Antibody variants against a DUF2203 protein

The target is a DUF2203 domain-containing protein from Bacillales. Its site is mostly helical, with a short strand and some loop residues alongside, and mixes charged and hydrophobic side chains.

Target sequence: MDVRLFTLAEANALLPELKIQLARLQALVRELEHRLEALHLKKKEYRKRKHAGSGGRPEYGTEDPFFLDESRIEFLRMEAELIIGNFKRNGVLLKSVFPGLLDFPSVVDGKQVLICWKEGEERATCYHGWHDGYQGRRPHPDA

Starting antibody Fv: VH: QVQLVQSGAEVKKPGASVKVSCKAFGYTFTDGFIHWVRQAPGQGLEWVGWINPATGDTNYAQKFQGRVTMTRDTSISTAYMELSRLRSDDTAVYYCARSDFILMDFYIWGQGTMVTVSS VL: DIQMTQSPSSVSASVGDRVTIACRASESVRFRLNWYQQRPGKAPQLLIYAGSIRASGVPSRFSGSGSGTDFTLTINSLQPEDFATYYCQQGNPYSPTFGGGTKLEIK

Predicted starting complex, target first:
Amino acid sequence: MDVRLFTLAEANALLPELKIQLARLQALVRELEHRLEALHLKKKEYRKRKHAGSGGRPEYGTEDPFFLDESRIEFLRMEAELIIGNFKRNGVLLKSVFPGLLDFPSVVDGKQVLICWKEGEERATCYHGWHDGYQGRRPHPDA
Amino acid sequence: QVQLVQSGAEVKKPGASVKVSCKAFGYTFTDGFIHWVRQAPGQGLEWVGWINPATGDTNYAQKFQGRVTMTRDTSISTAYMELSRLRSDDTAVYYCARSDFILMDFYIWGQGTMVTVSS
Amino acid sequence: DIQMTQSPSSVSASVGDRVTIACRASESVRFRLNWYQQRPGKAPQLLIYAGSIRASGVPSRFSGSGSGTDFTLTINSLQPEDFATYYCQQGNPYSPTFGGGTKLEIK
């Protein structure tokens, strides 16, 4: 698979759509985390009730009491993975979800680099080497 | 059938390099991380790093930084791990494993590749 | 890196017993805690993900619990095929780490 290369202008042209997809991804991950915590609490409470009151009560014919909760969690995970796939299909590296951190493969002064955008920034204005990460970023010459 | 099939056992001398391959079957190769995990004889599991096959992006455990290189060839659905400047304590079974991007659960494992480093 | 401490390091038990294995993280991993079974001479296999959800095909005698820093794996009514080593793993996307393992030996 060839790596798509971006100019600064091309990265910034795509950025508004990527911000929308990032916000959707963040919402799905927050919902997933919320439901996992709720599931933990439900399982903890279920075990307490089973200990306190079950005294040998059989669970004949009982469905998995967490099947619907777990199914919803799996569905949210799959939706989140599909959105991550959209970054991949655009040739964009999603480096962090919280905060959002996007890298765009590019070339500056003949070297392969990554144009970098962090959530909260109006536009992408910086780049770094493939091994330097966010902390090594520099102003892009066309910014 | 969804599986990861690794290259065969390797015997190397100290100071050499080894490159282990991991070929994916039955799923879309680029839809998750490929991890490398090693296990020295009689010891536990140790994470080495991952590669994102779609982008070639990598992340290595601090212990292996500077000695490991992970690559892939998407045309043959194969990931590679190369470990350089081998020492006797690199003797281990090296596994590849696939995870999703969100939960990082390693739900498919290769069969393992024994790498023996001896003088 | 997040340190993962498993206890006990080994346990002997009989068929039919209930066994509990503990895993403690040096800082919160929230729900990102996975459990693996490794039979002798075999690759590990995923048992439990997200703290408590059984992977496909895993028998109901296996259960996981916990969140944050303290997690347990419980095997109810131990079977001969459960003799294996068990590992926990925290799922930080940038630095996953494993516990030291718990070897379960069948008496």

Every structure here, and every verdict on whether a change strengthens, weakens or maintains binding, comes from computation rather than measurement. Numbering is sequential along each chain. Antibody residues are marked heavy or light, and unmarked residues belong to the target.

1. Q: Is heavy F101N with heavy L103Q predicted to give a stronger binder, a weaker binder, or no change? A: A far weaker one. In the starting CDR-H3, heavy F101 rests on I84 and hydrogen-bonds through its backbone to E81, while heavy L103 lies against R77. The variant has no reliable modelled placement. Polar amides probably cover this surface poorly, though neither change is tested alone. The start remains the working design.

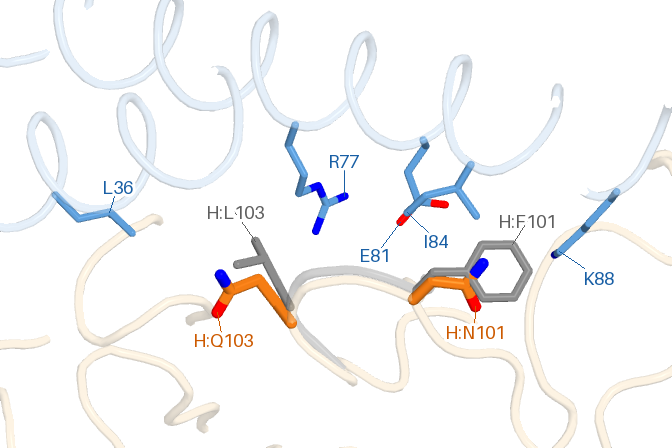
Heavy F101N and L103Q near target R77, E81 and I84, with old side chains gray, new ones orange and target residues blue. Throughout, dashed lines are the polar contacts of just the one model drawn; a bond that most other predictions lack is treated as absent in the text.

2. Q: Is predicted binding preserved with light F31K and light A50K? A: No, it falls sharply, and both are dropped. The original residues each touch L36, and the variant cannot be placed with confidence. Crowding charged lysines around a leucine plausibly spoils a hydrophobic patch.

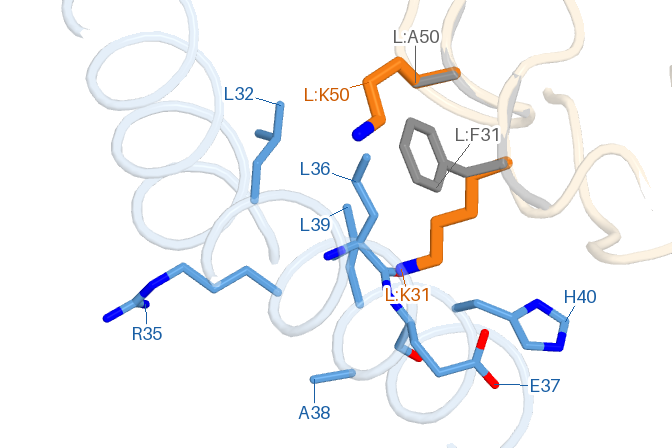
Light F31K and A50K laid onto the earlier design's pose, near target L36, E37 and H40.

3. Q: Should heavy D31E with light I53W count as a predicted gain of binding? A: No, it is a large loss, and the working design stands. Heavy D31 forms a salt bridge with K88, and light I53 nestles among L39, E70 and I73. No dependable structure emerges for the variant. Tryptophan may be too bulky, or the longer glutamate may misalign the bridge.

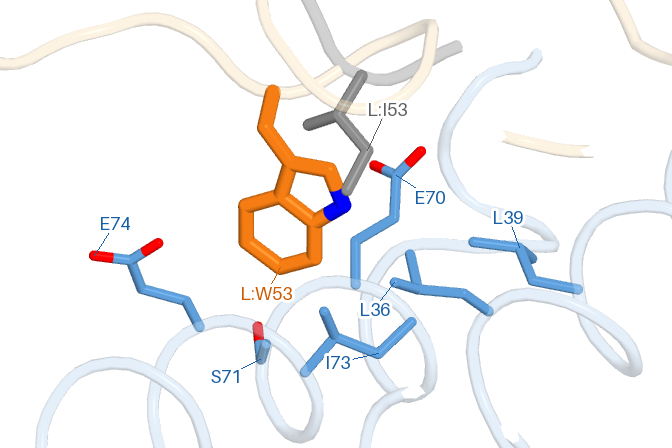
Light I53W among target L39, E70 and I73.

4. Q: Where does heavy A54Y belong: stronger, weaker or unchanged? A: Predicted binding is far stronger. Alanine at this CDR-H2 position touches only K88. Tyrosine lies against K88, V92 and L93 and hydrogen-bonds to the V92 backbone. Its ring appears to fill unused space while its hydroxyl finds a polar partner. This variant becomes the working design.

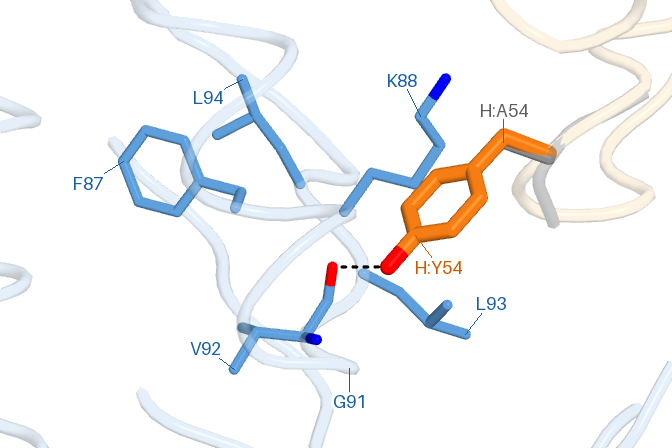
Heavy A54Y near target K88, V92 and L93, with the old binder laid onto the new pose.

5. Q: Does binding hold up with light F31Y and light R32A? A: No, it is predicted to decline, so neither is kept. In CDR-L1, light F31 touches E33, L36 and E37. Tyrosine keeps L36, reaches H40 and hydrogen-bonds to E37, but alanine gives up the salt bridge from light R32 to E33. That loss may outweigh the new hydrogen bond.

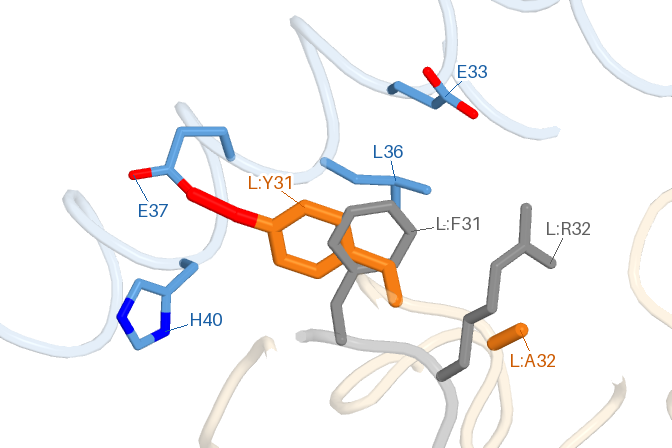
Light F31Y and R32A beside target E33, L36, E37 and H40.

6. Q: Is heavy F101N with light S52W a gain-of-binding variant? A: No, computed binding drops steeply, and the pair is discarded. Light S52 hydrogen-bonds to K43, and heavy F101 covers I84. The variant's own contacts are too uncertain to describe. Both variants containing heavy F101N fare badly, which casts suspicion on asparagine without isolating it.

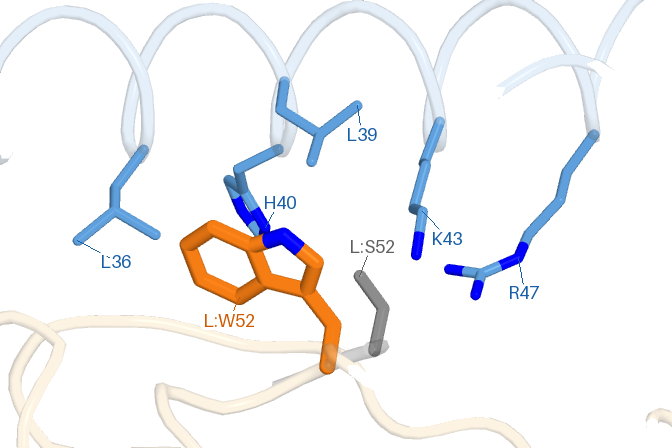
Light S52W near target L39, H40 and K43.

7. Q: Which bin takes heavy Y54L: stronger binder, weaker binder, or no change? A: Much weaker, by prediction, so tyrosine stays. With leucine, no convincing bound arrangement appears. It offers neither a flat ring for K88, V92 and L93 nor a hydroxyl for the V92 backbone, suggesting that hydrophobicity alone is not enough here.

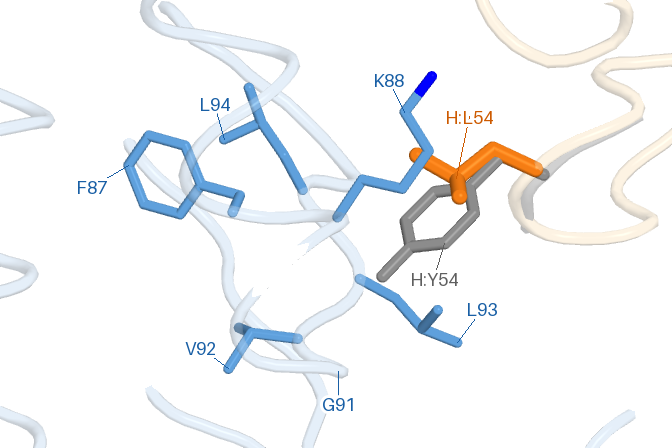
Heavy Y54L beside target K88, V92 and L93.

8. Q: Is binding maintained with heavy D57V and light Y49K? A: No, a large reduction is predicted, and neither carries forward. Heavy D57 forms a salt bridge with K95, which valine only grazes. Framework residue light Y49 lies against E74 and hydrogen-bonds to it. Lysine pairs with E74 but brings positive charge close to R77. The heavy D105 bridge to R77 and the heavy T74 contact with M1 also disappear, so the new salt bridge seems poor compensation.

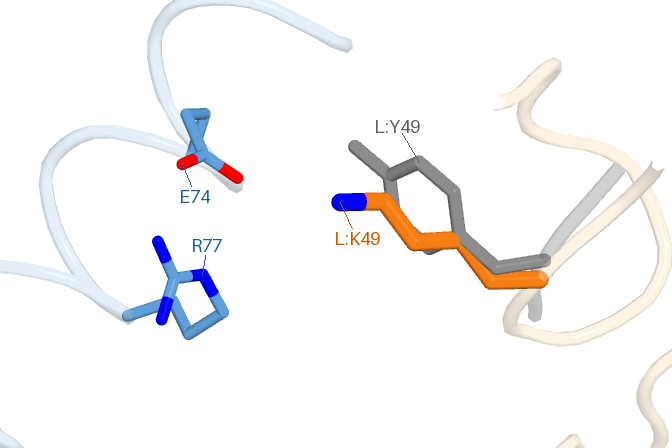
Light Y49K with target E74 and R77.

9. Q: Should light R30K with light P96S be considered a gain? A: Yes, predicted binding improves, and both join the working design. Light R30, which at this stage bridges to E37, gives way to a lysine that just brushes E33. Light position 96, in CDR-L3, has no lasting target contact before or after. The contacts do not explain this gain.

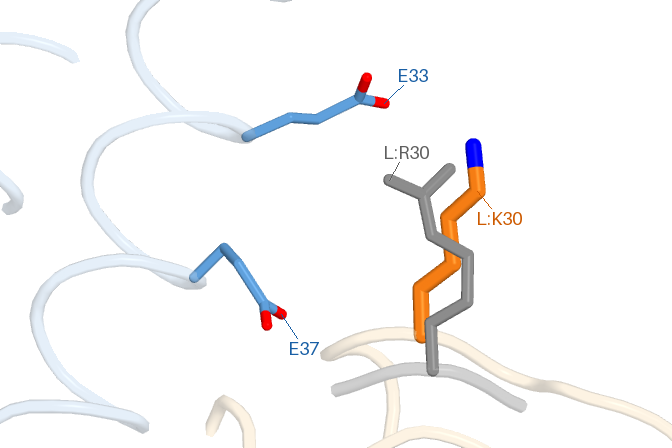
Light R30K with target E33 and E37.

10. Q: Stronger, weaker or unchanged: how does heavy Y107Q with light G91V sort? A: Stronger in the prediction, and both are kept. Neither original residue steadily touches the target. The glutamine only skims R77, and the valine still makes no stable contact. Heavy L103 now reaches L32, so an indirect adjustment of the loops is possible, but neither change can claim the credit.

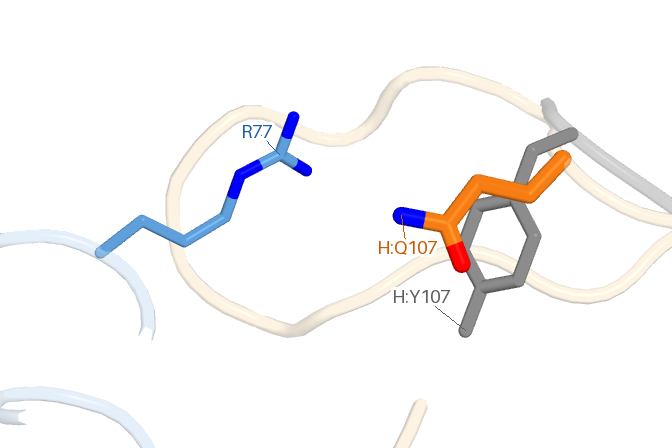
Heavy Y107Q near target R77.

11. Q: Is binding preserved with heavy D100Y and light Y49A? A: No, it is expected to be far weaker, and the working design stays. Heavy D100 forms a salt bridge with R77, despite sitting near the like-charged E81, and light Y49 holds E74. The variant yields no trustworthy placement, perhaps because it removes neighbouring polar anchors together.

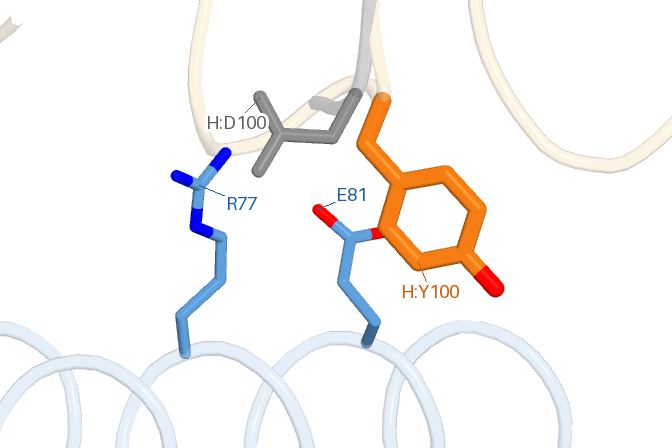
Heavy D100Y laid onto the earlier design's pose, with target R77 and E81.

12. Q: Does heavy F101H with light K30R qualify as a gain of binding? A: No, the prediction is about neutral, and neither is adopted. Histidine keeps phenylalanine's contacts with E81 and I84 and adds a hydrogen bond to E81, while light R30 makes a bridge to E33 that lysine lacks. Meanwhile, heavy I102 trades I84 for R77, and heavy L103 leaves L32. Gains and losses may cancel.

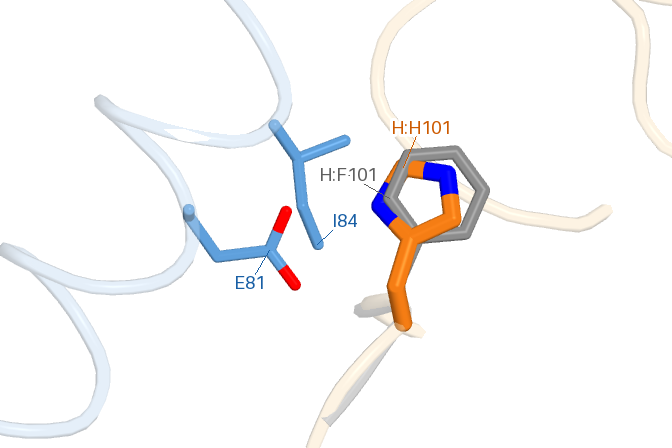
Heavy F101H beside target E81 and I84.

13. Q: Is heavy Q107Y with light S52L stronger, weaker or unchanged? A: Modelled binding is essentially unchanged, so the working design stands. Leucine loses serine's side-chain hydrogen bond to K43, keeps the backbone one, and lies against L36, L39 and H40. Tyrosine gives up the faint contact with R77. Among other shifts, light R54 gains a bridge to D64 and heavy L103 loses L32. The exchange looks roughly even.

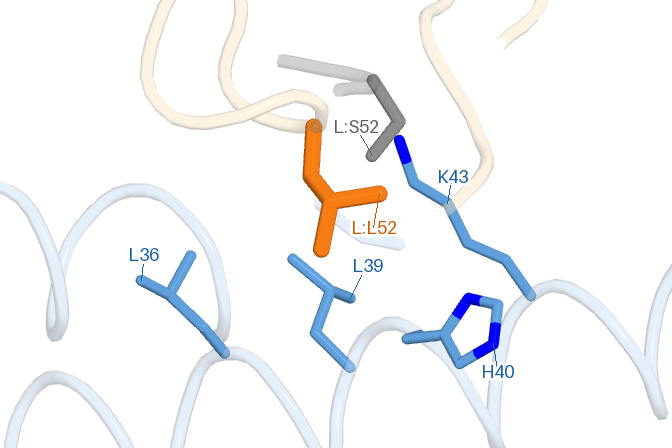
Light S52L among target L36, L39, H40 and K43.

14. Q: Is binding retained with heavy D31Y and light I53V? A: No, it is predicted to weaken, and both are set aside. Tyrosine replaces the K88 salt bridge with packing against G85 and K88 and a hydrogen bond to R89. The shorter valine keeps E70 and I73 but misses L39. Either loss could matter, as could reduced packing elsewhere at A80, E81 and K95.

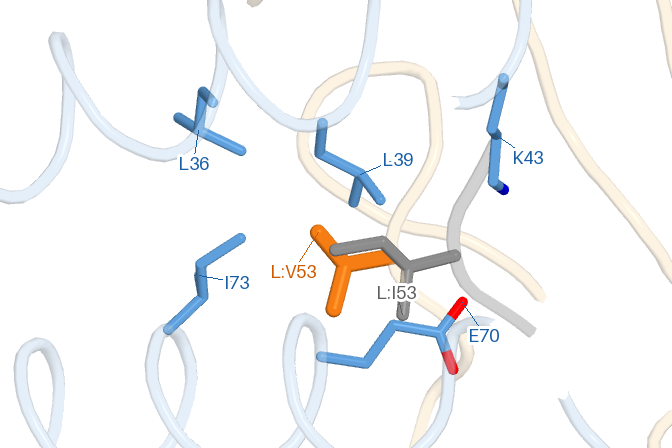
Light I53V near target L39, E70 and I73.

The best design overall is variant 10, carrying heavy A54Y and Y107Q with light R30K, G91V and P96S. It is predicted to bind far better than the start, and its interface is modelled with confidence.

Final sequences: VH: QVQLVQSGAEVKKPGASVKVSCKAFGYTFTDGFIHWVRQAPGQGLEWVGWINPYTGDTNYAQKFQGRVTMTRDTSISTAYMELSRLRSDDTAVYYCARSDFILMDFQIWGQGTMVTVSS VL: DIQMTQSPSSVSASVGDRVTIACRASESVKFRLNWYQQRPGKAPQLLIYAGSIRASGVPSRFSGSGSGTDFTLTINSLQPEDFATYYCQQVNPYSSTFGGGTKLEIK

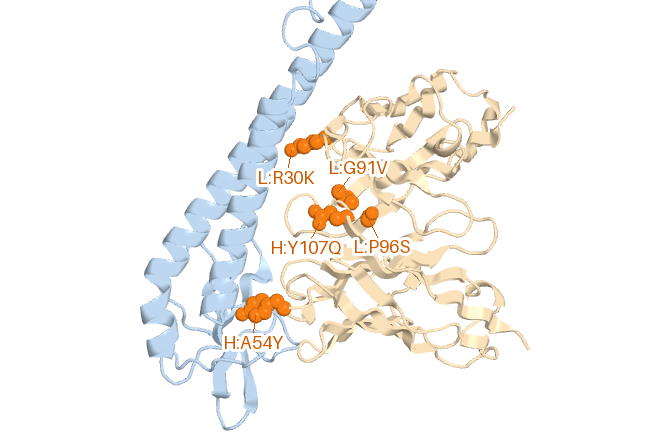
The whole final complex, with the target pale blue, the binder pale orange and side chains that differ from the start as orange spheres.

What, then, does this target want? The predictions most clearly favor tyrosine at heavy 54, covering K88, V92 and L93 and bonding to the target backbone. Paired changes give less direct support for aspartates at heavy 31, 57 and 100, facing K88, K95 and R77, for arginine at light 32 facing E33, and for tyrosine at light 49 against E74.

Along the helices, the predictions favor a ring at heavy 101, leucine at heavy 103, nonpolar residues at light 31 and 50 around L36, and isoleucine at light 53. Light 52 appears to accept serine or leucine. They disfavor variants that put lysines around L36 or beside R77, tryptophan at light 52 or 53, or asparagine at heavy 101, and those that give up the aspartate salt bridges.